The target is DNA-deoxyinosine glycosylase: MKTLAQPDDHARCFPPVITPETRLLILGSLPGRQSLAAQQYYAHPRNQFWRLIGEVIDTNLAALPYEARLKRLLAHTIGLWDVVGEAIRPGSLDMRITGAVPNDLTTVLTGLPMLTAIAFNGKTASRVGRHQLFSRTQPATVDTLIDLPSSSPAHTQSYEEKARSWRALKEFIGR

The starting design is a 63-residue minibinder: QDDLEELKLNIEFVKMVVKILKDDKGDGDLDEDDEEWLKLVPKQLDEYKKLLRRLKRRRRKRQ

The predicted pose of the binder on its target:
């Protein structure tokens, strides 16, 4: 029985990159256009994510193929997702409605028994993610929530300022 | 009905996302990908509100 659309046809955000060993989950806000087109997290060439997280795990991730980057993150117990996905749904008159949908953070967290920290990559991720985690009558329980300066380039913070904040992640990862 | 309540929840979610994106733009903190979303989600909200009005009219006619 084939009842599910392909991930790129049904959801424009990727599934979470996690294992049962994940201790740190990094959440972006919304999928970027270049990331969706490339089917790769943080694909925009100016995005500093791979440089920032590479320093956290002492690895030049930008020198690796994408799948190897993911394997290195997972080996250090680091997971990836976004707080918002994109979906295409049928409208009431054969029109499709495309846009932002919440990713079900609560359900994913039930599959992460080793999780000790969630890090939000940027203000938008933090605001949306915290709303989703705590707006229900049963808020999620995670030991630590971390707000990171966005890995997207910005005029207001230098790379080194961002890197200082991101280095705090070292305390929450496995080796 | 499930459709009507699900749509109301979706509208509240999208309203929250629009507000956050607008606030971040006003603060000068909105990156290029988030600016693309700021173009999309207000249109999405308008479409959802239109759909909500249509579903409410259908519900009244059934009663």
């Amino acid at each position: 029985m084939k009842t599910l659309a392909q991930p790129d046809d049904h959801a424009r955000c990727f599934p979470p990159v996690i294992t049962p060993e994940t201790r740190l989950l990094i959440l972006g806000s919304l999928p970027g256009r270049q990331s969706l087109a490339a089917q790769q997290y943080y694909a925009h060439p100016r995005n500093q994510f791979w440089r920032l997280i590479g320093e956290v795990i002492d690895t030049n991730l930008a020198a690796l193929p994408y799948e190897a980057r993911l394997k290195r993150l997972l080996a250090h117990t680091i997971g990836l997702w976004d707080v918002v996905g994109e979906a295409i749904r049928p409208g009431s008159l054969d029109m499709r409605i495309t846009g932002a949908v919440p990713n079900d953070l609560t359900t994913v967290l039930t599959g992460l028994p080793m999780l000790t920290a969630i890090a939000f990559n940027g203000k938008t991720a933090s605001r949306v993610g915290r709303h989703q985690l705590f707006s229900r009558t049963q808020p999620a329980t995670v030991d630590t929530l971390i707000d990171l300066p966005s890995s997207s380039p910005a005029h207001t913070q230098s790379y080194e300022e961002k890197a200082r904040s991101w280095r705090a992640l070292k305390e929450f990862i496995g080796r | 009905q499930d459709d009507l309540e699900e749509l109301k929840l979706n509208i509240e979610f999208v309203k929250m996302v629009v507000k956050i994106l607008k606030d971040d733009k006003g603060d000068g903190d909105l990156d290029e990908d988030d600016e693309e979303w700021l173009k999309l989600v207000p249109k999405q909200l308008d479409e959802y509100k239109k759909l909500l009005r249509r579903l409410k009219r259908r519900r009244r006619k059934r009663q």

Every structure and binding outcome described here comes from computation rather than from experiment.

Against the target, the p.Asp24Asn mutant is predicted to perform on a par with the starting design. On the binder's first helix, Asp24 forms a hydrogen bond with target Thr124 and a salt bridge with target Arg127. Asparagine gives up the charge but hydrogen-bonds to both, which suggests that an acid is dispensable here. The starting sequence remains the working design.

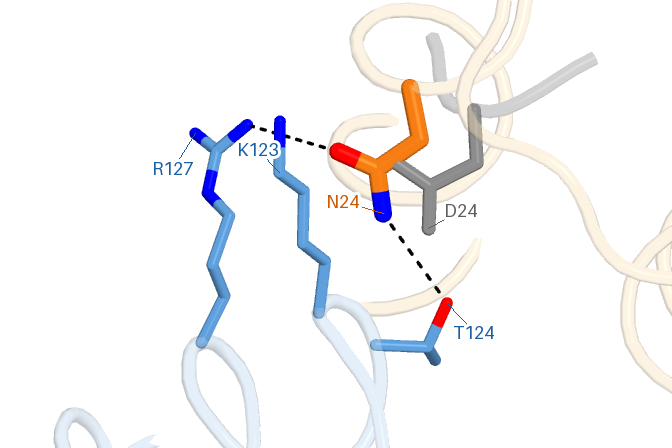
The p.Asp24Asn site, with the old side chain in gray, the new one in orange, and target Lys123, Thr124 and Arg127 in blue. The close-ups each come from a single predicted structure, whose polar contacts are dashed; the text counts only contacts that most of the models share.

The predicted effect of p.Phe13Ile with p.Glu32Ser is that binding gets far weaker. In the first helix, Phe13 lies against target Val84, Ala100, Val101 and Pro102; the smaller isoleucine reaches only Pro102 and Gln132. At the start of the second helix, serine loses the hydrogen bond from Glu32 to target His44, and the binder shifts position. Poorer filling of a hydrophobic patch is a reasonable explanation, although either substitution could contribute.

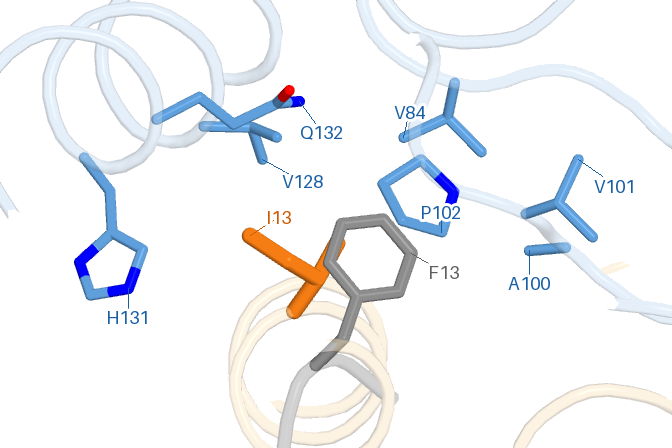
The p.Phe13Ile substitution among target Val84, Ala100, Val101, Pro102 and Gln132.

Carrying p.Leu40Gln and p.Arg54Trp, both in the second helix, the binder is expected to bind far worse than the working design. Leu40 only grazes target Glu86, Thr98 and Gly99, and glutamine makes no lasting contact. Tryptophan brushes target Ser92, whereas Arg54 has no steady partner. These small changes hardly explain the result, though the harm may be indirect, since binder Phe13 and Trp37 both lose some packing.

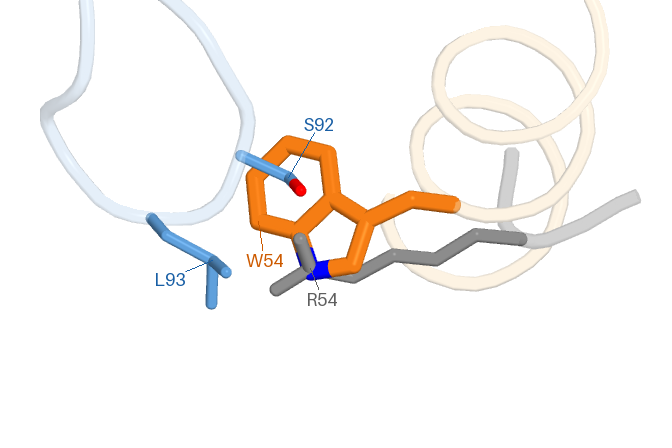
The p.Arg54Trp substitution beside target Ser92 and Leu93.

With p.Met16Arg, p.Gln44Glu and p.Glu47Leu in place, the modelled binder plausibly binds the target worse. Met16, in the first helix, rests on target Val128 and His131; arginine hydrogen-bonds to His131 but leaves the valine. In the second helix, Glu44 keeps the glutamine's contacts while placing a negative charge near target Glu86, and Leu47 loses a faint contact with target Met95. The binder also shifts. Lost nonpolar packing and charge repulsion are both possible causes.

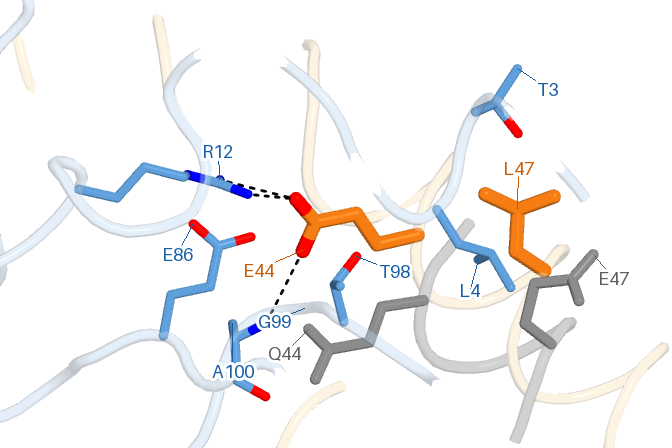
The p.Gln44Glu and p.Glu47Leu substitutions, with target Arg12, Glu86, Thr98, Gly99 and Ala100.

Once p.Ile20Val is made, the computed interaction with the target is strengthened. Valine, one carbon smaller, sits in the first helix against the same target residues as isoleucine: Thr124, Arg127 and Val128. Elsewhere, binder Phe13 gains packing against target Gln132, and binder Glu36 pairs with target Arg33. The smaller side chain may let the helix settle more comfortably. This mutant becomes the working design.

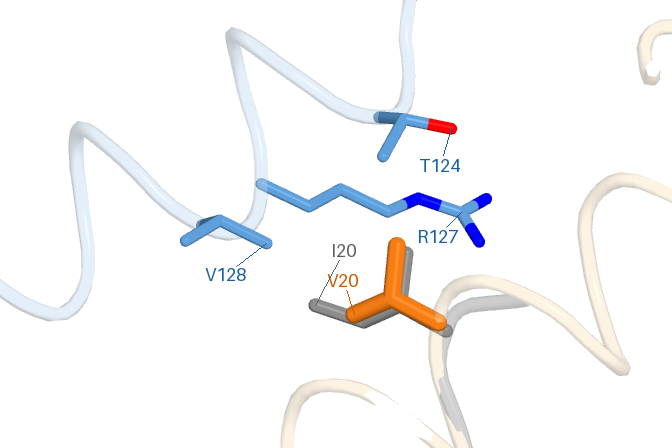
The p.Ile20Val substitution against target Thr124, Arg127 and Val128.

Should the binder carry p.Asp24Val and p.Tyr48His, its affinity is predicted to rise. Val24 gives up polar bonds to target Thr124 and Arg127 and lies against Lys123 and Arg127, presumably along their hydrocarbon stems. In the second helix, His48 keeps the tyrosine's contact with target Ile97 and adds a hydrogen bond to the backbone of Thr98. The binder repositions, and its Asp27 switches from target Lys123 to Arg127. Both substitutions are carried forward, and neither can be credited alone.

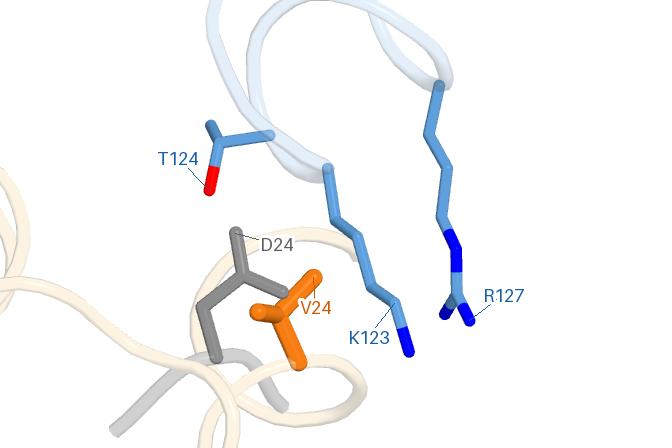
The p.Asp24Val substitution beside target Lys123, Thr124 and Arg127.

Against the target, the form with p.Met16Phe and p.Asp31Ser is computed to perform about as well as the working design. Phenylalanine covers target Val128 and His131, as methionine does. In the loop between the binder's helices, Asp31 hydrogen-bonds to target Ser150 and rests on Ser152, whereas serine merely skims both. The pair appears tolerated but is not kept.

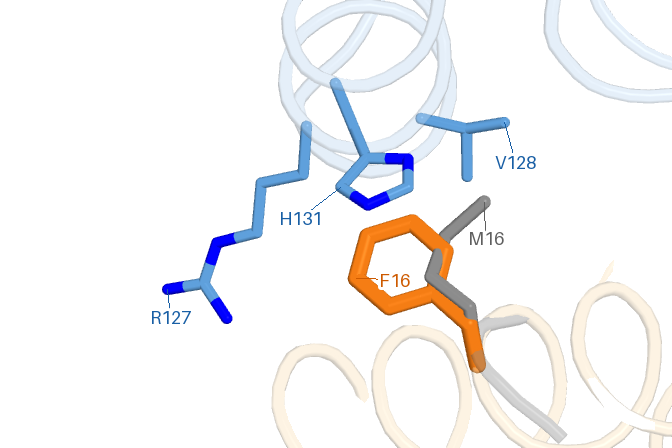
The p.Met16Phe substitution near target Arg127, Val128 and His131.

The expected effect of p.Glu6Leu, p.Leu9Tyr and p.Asp31Ser is that binding gets neither stronger nor weaker. Two first-helix positions without steady partners acquire them: Leu6 meets target Arg89, and Tyr9 meets target Pro102. Binder Ser31 again lacks the hydrogen bond to target Ser150. The gains and the loss may cancel, or each may matter little, and the working design is unchanged.

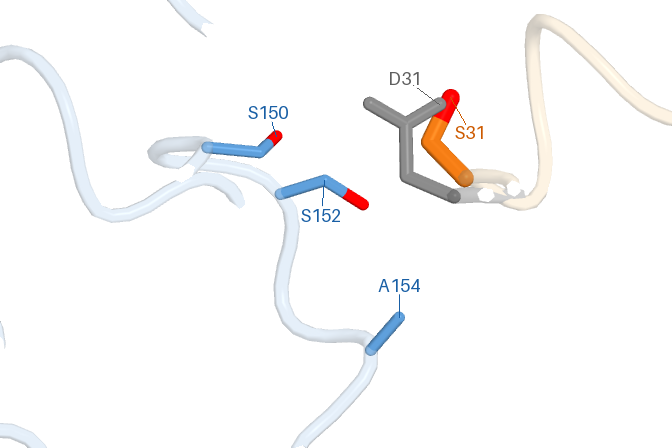
The p.Asp31Ser substitution beside target Ser150, Ser152 and Ala154.

Carrying p.Asp3Tyr, p.Phe13Met and p.Trp37Tyr, the binder is predicted to bind worse than the working design. Near the binder's amino terminus, Tyr3 turns a glancing contact into packing against target Arg89, Met95 and Ile97. In the second helix, Tyr37 preserves the tryptophan's contacts with target Leu30 and Pro31 and adds a hydrogen bond to Glu86. Met13, however, loses target Val84, Val101 and Val128. As with isoleucine, removing the ring at position 13 may be costly, though neither mutant isolates it.

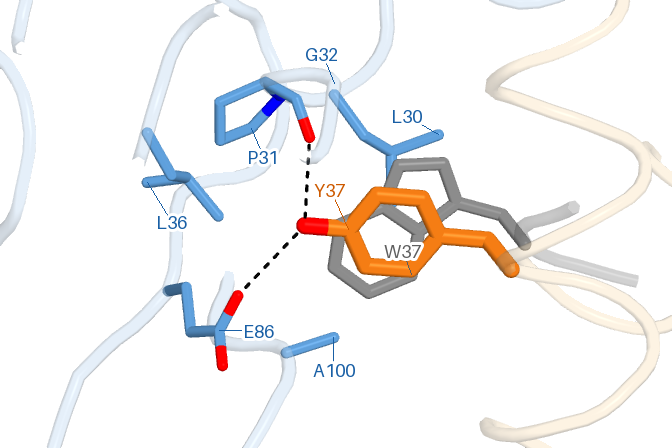
The p.Trp37Tyr substitution among target Leu30, Pro31, Leu36 and Glu86.

With p.Leu21Met, p.Asp27Glu and p.Leu40Ile in place, the modelled binder plausibly binds the target better. In the first helix, Met21 settles against target Thr124, which leucine scarcely reaches. Glu27 forms salt bridges with both target Lys123 and Arg127, where the shorter aspartate engages only Arg127. Position 40 has no steady target contact before or after, and binder Gln44 loosens from target Gly99 and Ala100. Longer reach at positions 21 and 27 may explain the gain, and all three substitutions enter the working design.

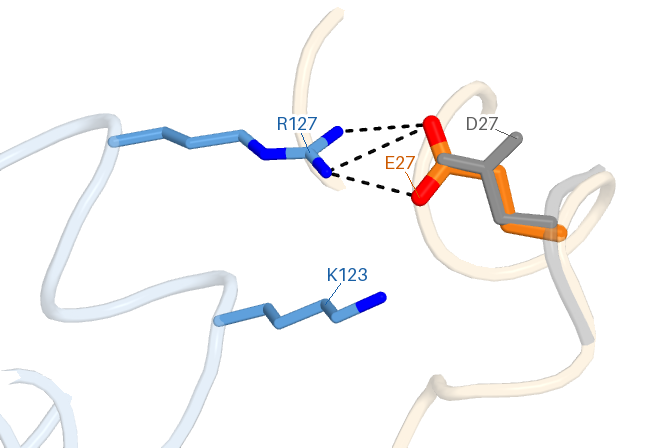
The p.Asp27Glu substitution with target Lys123 and Arg127.

Once p.Glu6Leu and p.Arg54Glu are made, the predicted interaction is preserved at about the level of the working design. Binder Glu6 by now forms a salt bridge with target Arg89, which leucine only brushes. Glu54 grazes target Met95, where arginine has no stable contact. The bridge seems to contribute little, and neither substitution is retained.

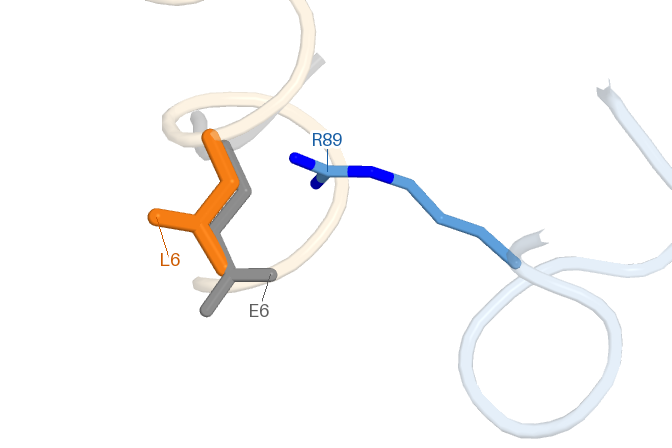
The p.Glu6Leu substitution beside target Arg89.

Should the binder carry p.Met16Phe, p.Asp31Ser and p.Arg58Glu, its affinity is expected to hold steady. Phe16 again keeps the methionine's partners, and Ser31 loses the bond to target Ser150, while binder Glu32 gains a backbone hydrogen bond to target Ser152. Late in the second helix, reversing the charge of Arg58 removes a salt bridge with target Asp94. That bridge also appears dispensable in this combination, and the working design stands.

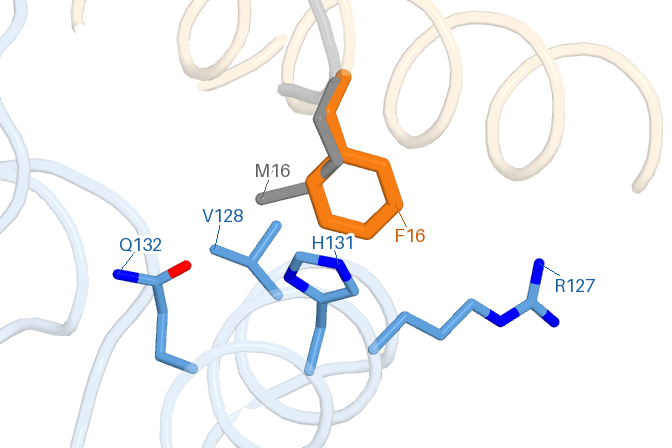
The p.Met16Phe substitution with target Arg127, Val128, His131 and Gln132.

Against the target, the form with p.Asp31Pro and p.Leu51Asp is predicted to perform worse than the working design. Proline stays against target Ser152 but loses the bond to Ser150. In the second helix, Asp51 still meets target Met95, now offering a charge to a nonpolar side chain. Binder Asn10 and Asp34 also lose contacts. Because the serine mutants tolerate losing the same Ser150 bond, a constrained loop or the misplaced charge seems the likelier cause.

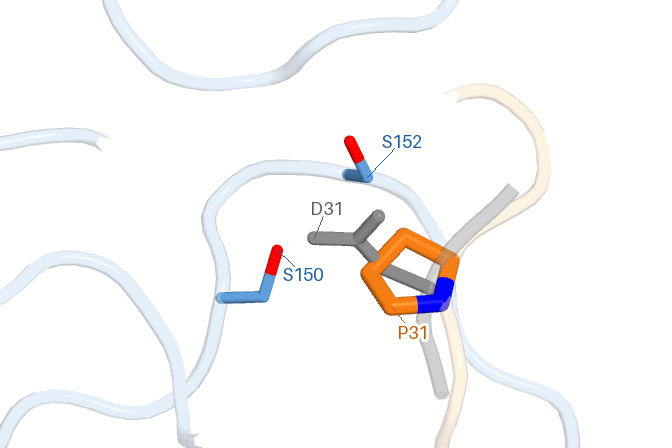
The p.Asp31Pro substitution beside target Ser150 and Ser152.

The computed effect of p.Val41His with p.Gln44Arg is that binding stays about the same. In the second helix, His41 lightly touches target Glu86 and Ala100, where valine has no steady partner. Arg44 replaces the glutamine's faint contacts with a salt bridge to target Glu86, but also approaches target Arg12. Attraction and repulsion may offset each other, and the pair is not adopted.

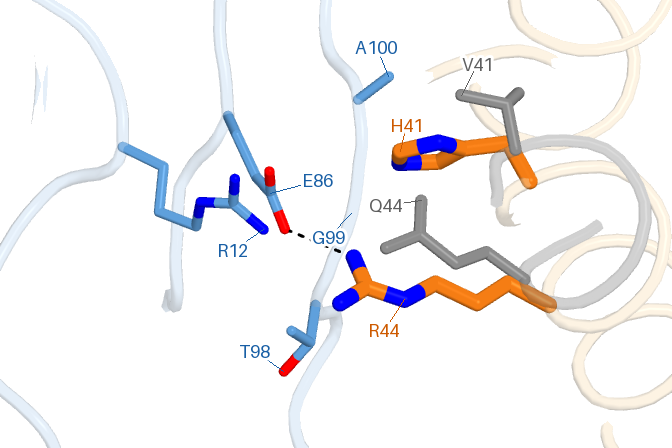
The p.Gln44Arg and p.Val41His substitutions near target Arg12, Glu86 and Ala100.

Carrying p.Leu9Tyr alone, the binder is expected to bind like the working design. Leucine makes no lasting contact, whereas tyrosine lies against target Pro102 and hydrogen-bonds to Gln132. Meanwhile, binder Asn10 loses its bond to the backbone of target Ala100. One interaction may simply be traded for another, and leucine stays.

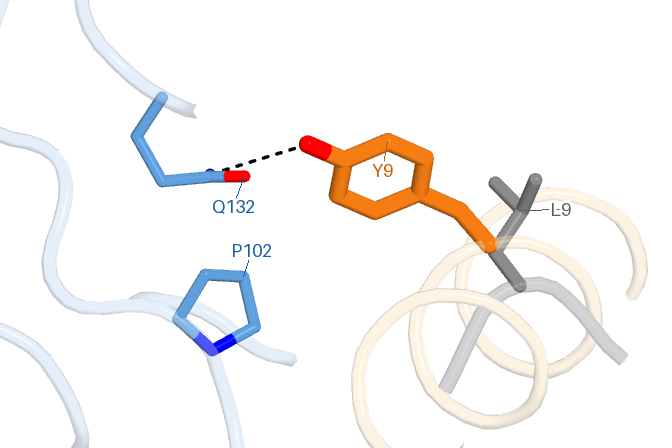
The p.Leu9Tyr substitution with target Pro102 and Gln132.

With p.Asp33Ala in place, the modelled binder plausibly binds the target about as well as before. Early in the second helix, Asp33 rests on target Gly32, while alanine only skims Leu30, Pro31 and Gly32. Binder Glu36 gains a hydrogen bond to the backbone of target Arg33. The carboxylate at position 33 seems unnecessary, but the substitution is not carried forward.

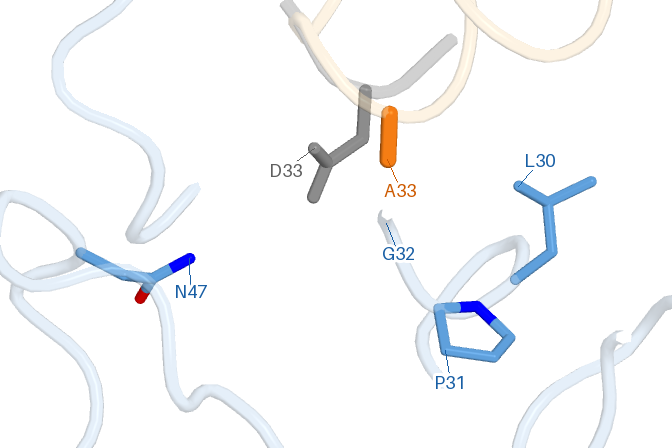
The p.Asp33Ala substitution beside target Leu30, Pro31 and Gly32.

The best design overall combines p.Ile20Val, p.Leu21Met, p.Asp24Val, p.Asp27Glu, p.Leu40Ile and p.Tyr48His. Its interface is modelled with confidence, and it is predicted to bind far better than the starting design.

Its sequence is: QDDLEELKLNIEFVKMVVKVMKDVKGEGDLDEDDEEWLKIVPKQLDEHKKLLRRLKRRRRKRQ

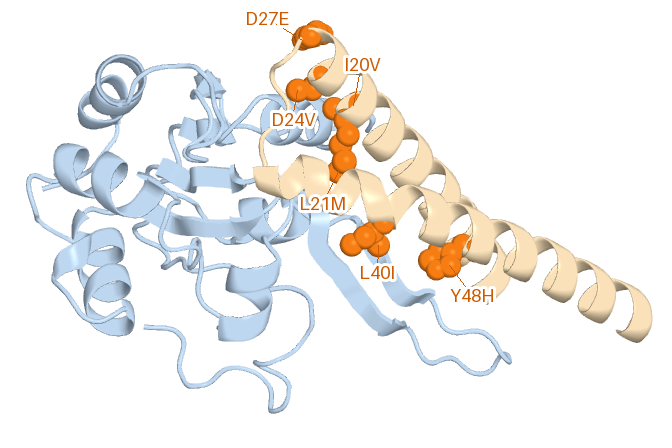
The final complex, with the target in pale blue, the binder in pale orange, and side chains that differ from the start as orange spheres.

The predictions favor a binder whose first helix presents a largely nonpolar face. Phenylalanine at position 13 covers target Val84, Val101, Pro102 and Val128, and methionine or phenylalanine suits position 16. Valine is preferred to isoleucine at 20, the only gain traced to a single substitution. Around target Lys123, Thr124 and Arg127, the favored combinations supply Met21 and Val24 for packing and Glu27 to reach both positive charges.

On the second helix, the favored design sets Trp37 against target Leu30 and Pro31, His48 against target Ile97 and Thr98, and Leu51 against target Met95. Position 40 probably needs to stay hydrophobic despite making little contact.

The features to avoid are inferred from combined substitutions: nonaromatic replacements for binder Phe13, a charge at 16 or 51, an acid at 44 beside target Glu86, proline at 31, and glutamine at 40 paired with tryptophan at 54. Extra contacts from binder positions 6, 9 and 41 bring no evident gain in predicted binding.